The starting design is an 80-residue minibinder that lays its third strand alongside a strand of its target, the SIS domain-containing protein from Caldifermentibacillus hisashii.

Target sequence: MAAAKLINEAKYVLFFGVGDNADFCNLMVRNLRVVGKNTYFFLHRYENLRLIQEMGPKDVLFLISLSGKTPQVMEMVEEAKKREITTISLTHFTRNPLQKMAQINLYCYAPRKELNGYNVTDHTPVMIVLQASSQIYWKLY

Starting binder: HSEAEELLERIKEAAREVRKNGGYASVEFKGIEIFIFMYGKKFYPLAEEEISSDDIEEALKIIEENYEKAVEEVNEEEQQ

Binder Ala47 and Glu49 pair backbone to backbone with target Tyr107 and Asn105. Nonpolar and aromatic side chains from the binder's sheet cover the target's helical residues Pro125, Ile128, Val129, Ala132 and Ile136, while the binder's second helix meets target Phe93, Tyr107 and Tyr109. Plausible as they look, all structures and binding effects here are computed, not measured. Each design is compared with the parent sequence, meaning the best one so far.

The binder carrying p.Glu48Leu falls far short of the parent sequence in predicted binding. Binder Glu48 hydrogen bonds to the backbone of target Ala2 and Ala3 and lies against Met1, Ile104 and Leu106. A carboxylate suits the exposed amides at the start of a helix, which leucine cannot satisfy. Leu48 instead pairs its backbone with target Tyr107, suggesting that the strand has slipped.

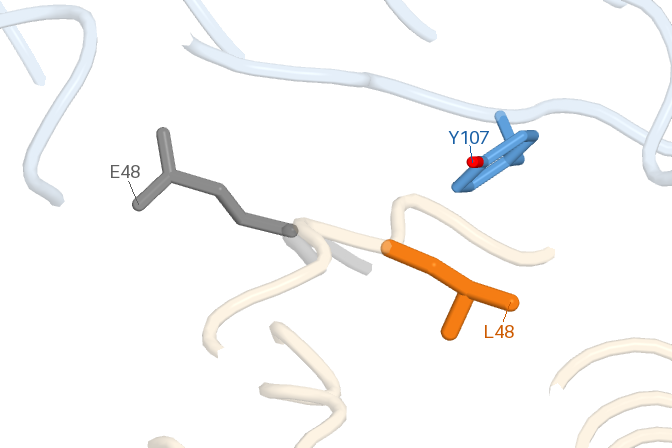
Binder p.Glu48Leu near target Tyr107, with the old binder laid onto the new pose, the old side chain gray, the new one orange and the target blue. Each close-up shows one of several predicted models, with close polar atoms joined by dashes; the text counts only contacts that most of the models share.

Introduced together, p.Ala47Val and p.Glu64Ala improve predicted binding. Val47 keeps the backbone pairing and offers more nonpolar surface to target Phe93 and Tyr107, while Ala64 touches Phe93 as well as Tyr109. Binder Phe37 also gains target Val129, and binder Ile56 gains Tyr107. A closer fit over the aromatic patch is a reasonable explanation, though neither substitution can be credited alone. Both are kept.

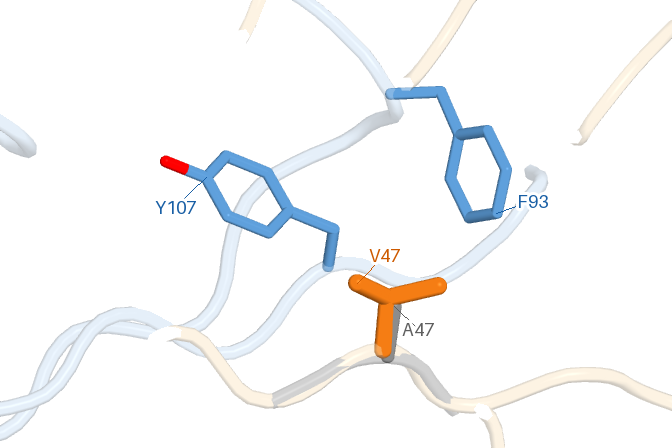
Binder p.Ala47Val with target Phe93 and Tyr107.

The p.Ser52Lys form is predicted to perform better than the parent sequence. In this binder loop, serine hydrogen bonds to target Gln99, whereas lysine reaches the backbone of Gln99 and Ala102. Its long, positive side chain probably suits the carbonyls exposed where that target helix ends. Lys52 is carried forward.

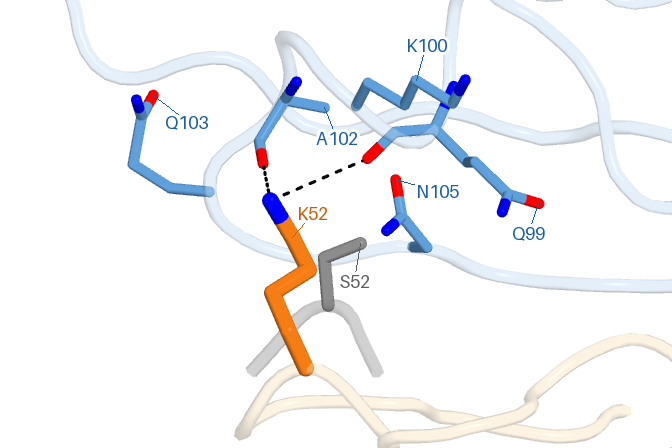
Binder p.Ser52Lys with target Gln99, Lys100 and Ala102.

With p.Leu46Ile and p.Glu48Gln in place, modelled binding is far worse. Ile46 still meets target Val129 and Gln48 still bonds to the Ala2 and Ala3 backbone, but position 48 loses target Met1 and binder Pro45 loses Phe93. Either the missing charge or isoleucine's branch next to the backbone could be responsible.

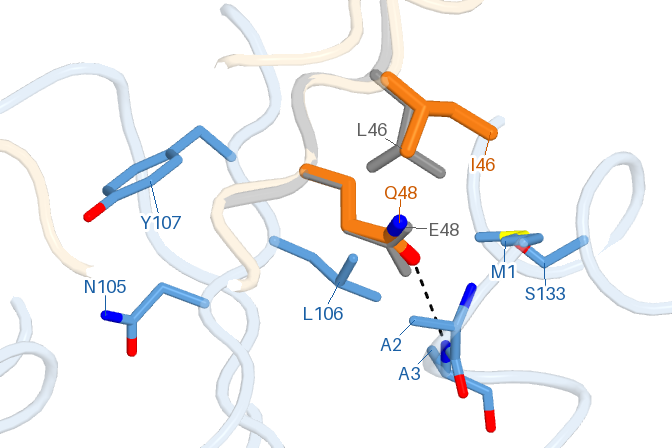
Binder p.Leu46Ile and p.Glu48Gln with target Met1, Ala2, Ala3 and Leu106.

A design combining p.Leu46Ile and p.Glu68Asp is predicted to underperform the parent sequence by a wide margin. Ile46 adds target Ala132 to its Val129 contact, but the shorter Asp68, on the second helix, loses the hydrogen bond to target Tyr109. That loss or the altered shape at 46 may outweigh the added contact.

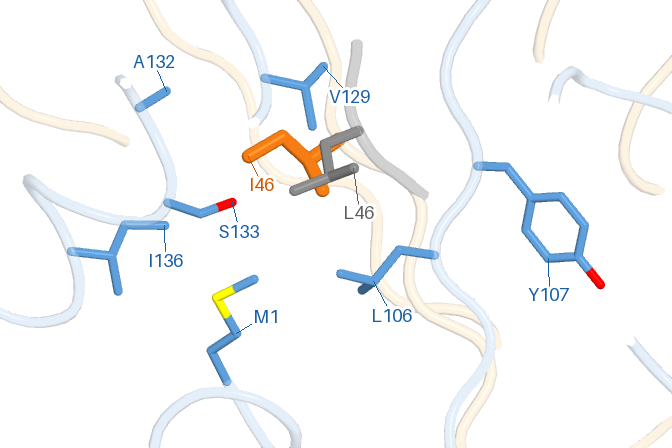
Binder p.Leu46Ile with target Val129, Ala132 and Ser133.

Introducing p.Glu49Asp and p.Asp55Glu leaves predicted binding about the same, and neither is kept. Asp49 retains the backbone pairing with target Asn105 but gives up the side-chain hydrogen bonds to Asn105 and Tyr107, so those appear dispensable. Binder loop position 55 has no lasting target contact with either residue.

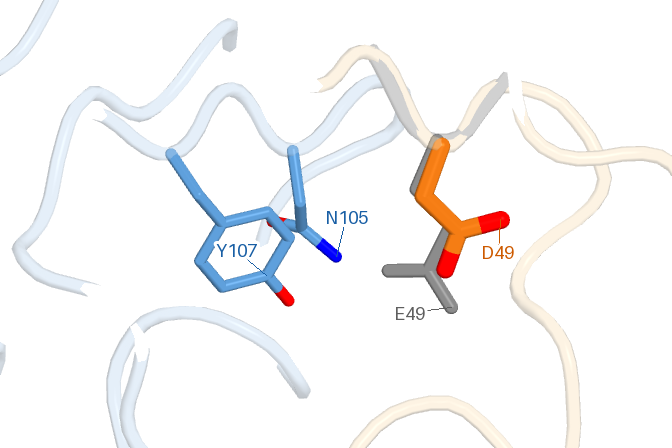
Binder p.Glu49Asp with target Asn105 and Tyr107.

The form with p.Glu49Gln and p.Glu50Pro is expected to bind worse than the parent sequence. Neutral Gln49 keeps the strand pairing and the bond to target Tyr107, but loses the side-chain bond to Asn105. In the adjoining loop, Glu50 rests against target Ala2, while Pro50 only grazes Ala2, Gln103 and Ile104. Lost charge or a stiffened loop could each contribute.

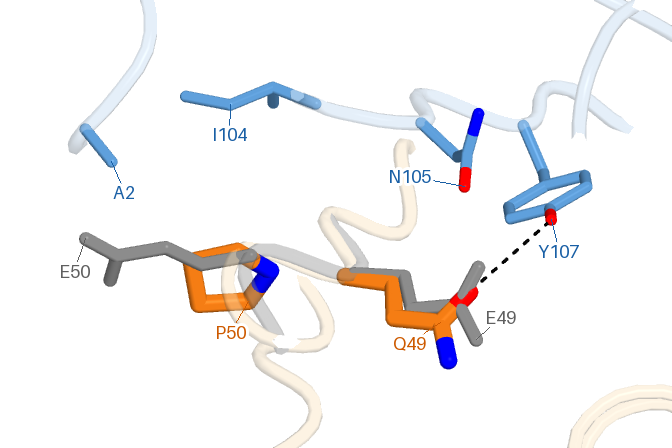
Binder p.Glu49Gln and p.Glu50Pro with target Ala2, Ile104, Asn105 and Tyr107.

With p.Glu50Ser and p.Tyr67Phe, the binder is predicted to engage the target better, and both join the parent sequence. Ser50 only brushes target Ala2, Gln103 and Ile104, and helix position 67 makes no stable target contact before or after. Packing against target Arg95 shifts from binder Glu57 to Ile56. These contacts do not really explain the gain.

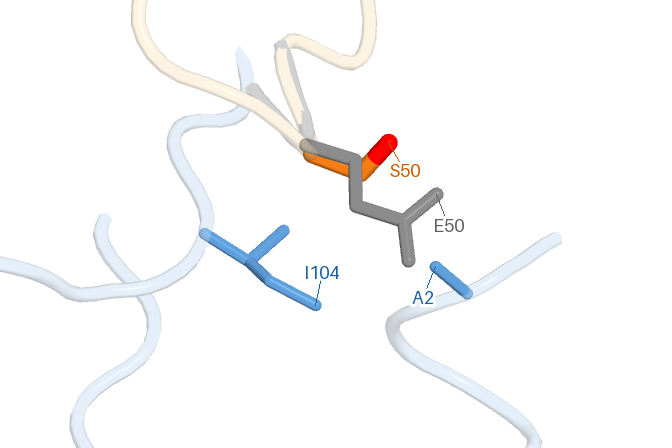
Binder p.Glu50Ser with target Ala2 and Ile104.

The binder carrying p.Tyr39His and p.Glu49Asp roughly matches the parent sequence in computed binding and does not replace it. On the second strand, histidine's smaller ring preserves the contact with target Ile128. Asp49 again keeps only the backbone pairing with target Asn105, supporting the idea that a shorter acid is tolerated.

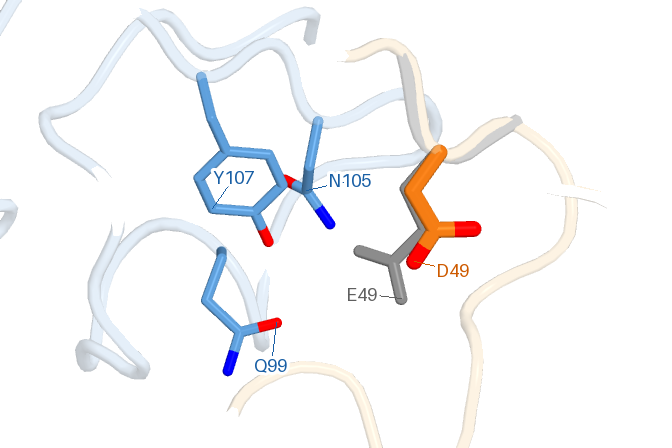
Binder p.Glu49Asp with target Gln99, Asn105 and Tyr107.

Together, p.Leu46Ile and p.Glu49Lys severely impair predicted binding. Ile46 touches target Val129 and Ala132. Lys49 still bonds to target Asn105 but loses Tyr107, and binder Lys52 loses its bond to the Gln99 backbone. Reversing a charge near Lys52 may unsettle that loop, although Ile46 is an equally plausible cause of the decline.

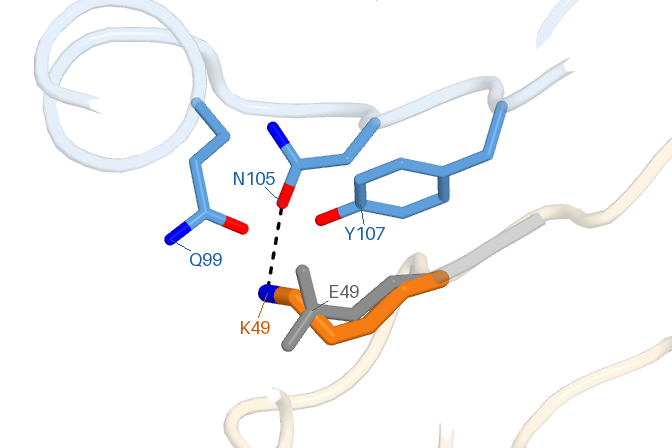
Binder p.Glu49Lys with target Gln99, Asn105 and Tyr107.

The p.Val47Ala and p.Ser50Lys form performs far worse than the parent sequence in the prediction. It cannot be placed reliably on the target, so its contacts are unknown. Alanine removes bulk that lies against target Phe93 and Tyr107, and lysine puts positive charge near the start of the target helix at Ala2. Either might be costly.

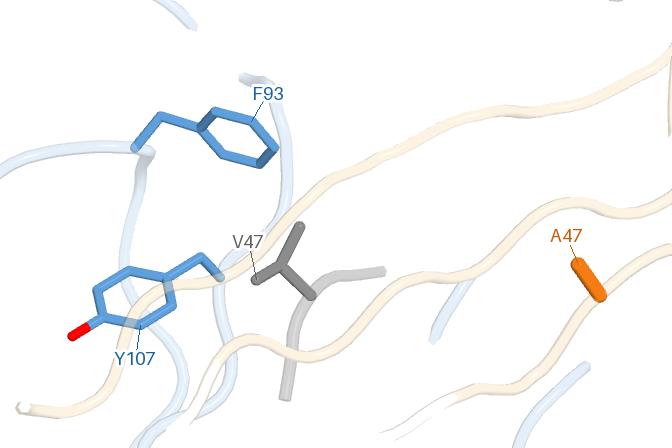
Binder p.Val47Ala laid onto the earlier design's pose, with target Phe93 and Tyr107.

With p.Phe35Ile and p.Leu46Gln in place, predicted engagement is far poorer. Ile35, on the second strand, still touches target Met1. Gln46 stays against target Val129 and adds a hydrogen bond to Ser133, while binder Phe37 trades target Ile136 for Ile128. The new bond probably fails to repay the cost of putting an amide in a largely nonpolar site.

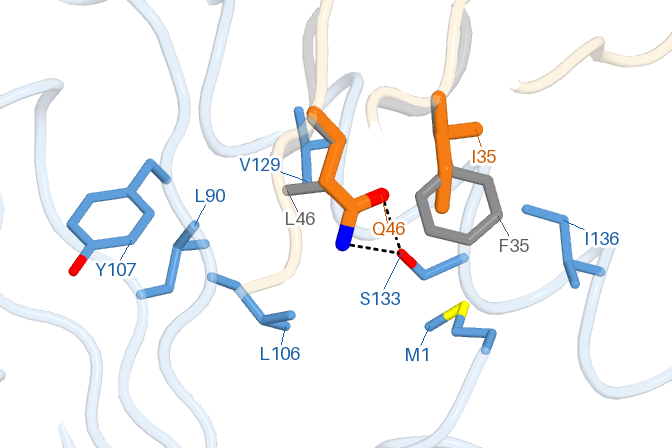
Binder p.Phe35Ile and p.Leu46Gln with target Met1, Val129, Ser133 and Ile136.

A design with p.Phe35Asp and p.Val47Ile trails the parent sequence in modelled binding. Asp35 loses the contact with target Met1, while Ile47 retains valine's contacts with Phe93 and Tyr107. A charge beside methionine is a likely liability, but the extra bulk at 47 cannot be ruled out.

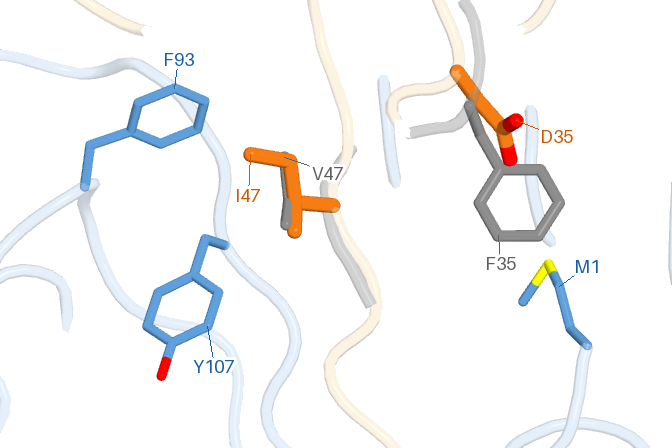
Binder p.Phe35Asp and p.Val47Ile with target Met1, Phe93 and Tyr107.

Adding p.Phe35Asn and p.Lys52Arg has little effect on predicted binding, so the parent sequence stays. Asn35 only skims target Met1. Arg52 keeps lysine's backbone bonds, which in this parent reach target Gln99, Lys100 and Ala102, and adds a bond to the Gln99 side chain and packing against Lys100. Both substitutions may be neutral, or a gain may offset a loss.

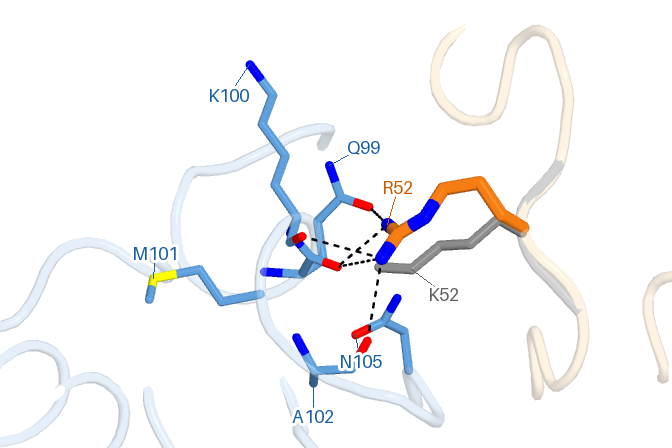
Binder p.Lys52Arg with target Gln99, Lys100 and Ala102.

The p.Phe35Met and p.Glu49Val form is predicted to perform worse. Met35 maintains contact with target Met1, and Val49 keeps the strand pairing but swaps its side-chain hydrogen bonds for nonpolar contact with target Tyr107. Binder Ile56 loses target Arg95 and Tyr107, and Leu60 loses Thr94, so the second helix may sit less snugly.

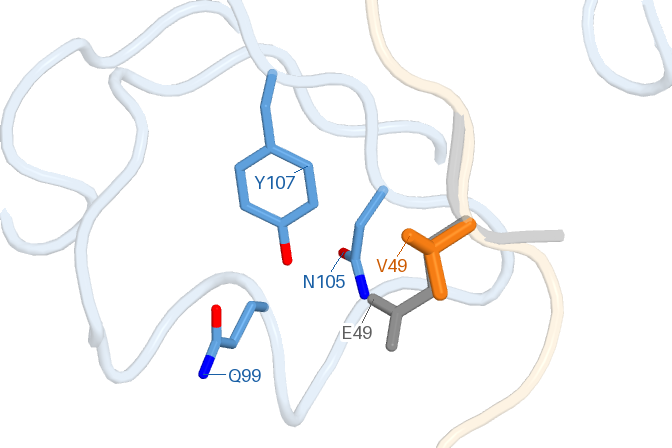
Binder p.Glu49Val with target Gln99, Asn105 and Tyr107.

With p.Pro45Ile alone, the binder is expected to engage the target less well. Proline, on the third strand, touches both target Phe93 and Tyr109, whereas isoleucine touches only Phe93. Binder Glu68 picks up contact with Tyr109, but this apparently does not make up for the fit of the compact ring.

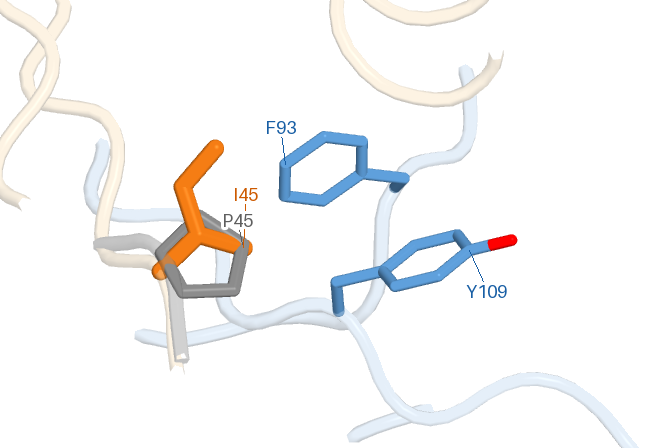
Binder p.Pro45Ile with target Phe93 and Tyr109.

The binder carrying p.Tyr44Met and p.Leu46Ile falls far below the parent sequence in predicted binding, and no trustworthy bound arrangement emerges. In the parent, Tyr44 covers target Pro125 and Ile128, and Leu46 meets Val129. Reshaping both side chains may undermine the sheet's fit against that helical surface.

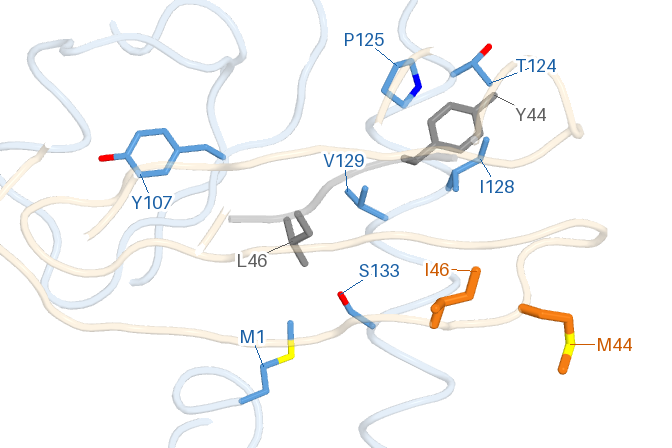
Binder p.Tyr44Met and p.Leu46Ile laid onto the earlier design's pose, with target Pro125, Ile128 and Val129.

The best design overall combines p.Ala47Val, p.Glu50Ser, p.Ser52Lys, p.Glu64Ala and p.Tyr67Phe. It is predicted to bind far better than the starting design, with a confidently modelled interface.

Final binder: HSEAEELLERIKEAAREVRKNGGYASVEFKGIEIFIFMYGKKFYPLVEESIKSDDIEEALKIIAENFEKAVEEVNEEEQQ

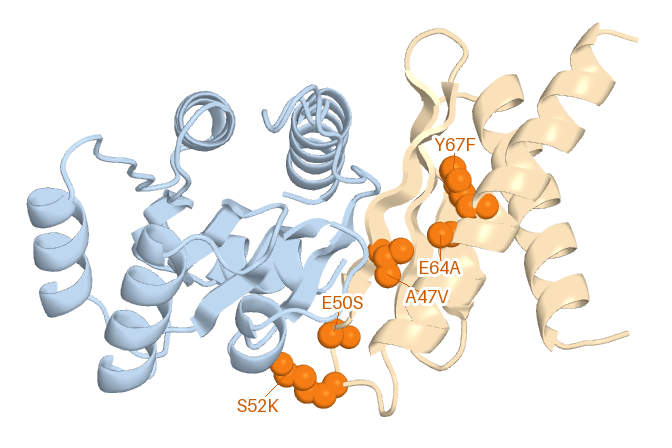
The final complex, with the target pale blue, the binder pale orange and side chains that differ from the start as orange spheres.

For this target, the predictions favor a binder strand paired with target Asn105 and Tyr107, flanked by nonpolar packing. Compact binder Pro45 and Val47, backed by Ile56, Leu60, Ile63 and Ala64, cover the aromatic patch of target Phe93, Tyr107 and Tyr109. Binder rings at 24, 37, 39 and 44 join Leu46 along the target's helical surface. Among polar binder residues, they favor glutamate at 48 for the amides of target Ala2 and Ala3, an acid at 49, and lysine or perhaps arginine at 52 for the carbonyls around target Gln99.

They disfavor leucine at binder position 48 and isoleucine at 45. Replacing Leu46, removing the negative charge at 48 or 49, putting aspartate at 35, and combining Ala47 with Lys50 also look best avoided, though most of that evidence comes from paired substitutions. Of these, Leu46 gives the most consistent warning, since every design that replaces it is predicted to bind far worse, even with a residue as similar as isoleucine.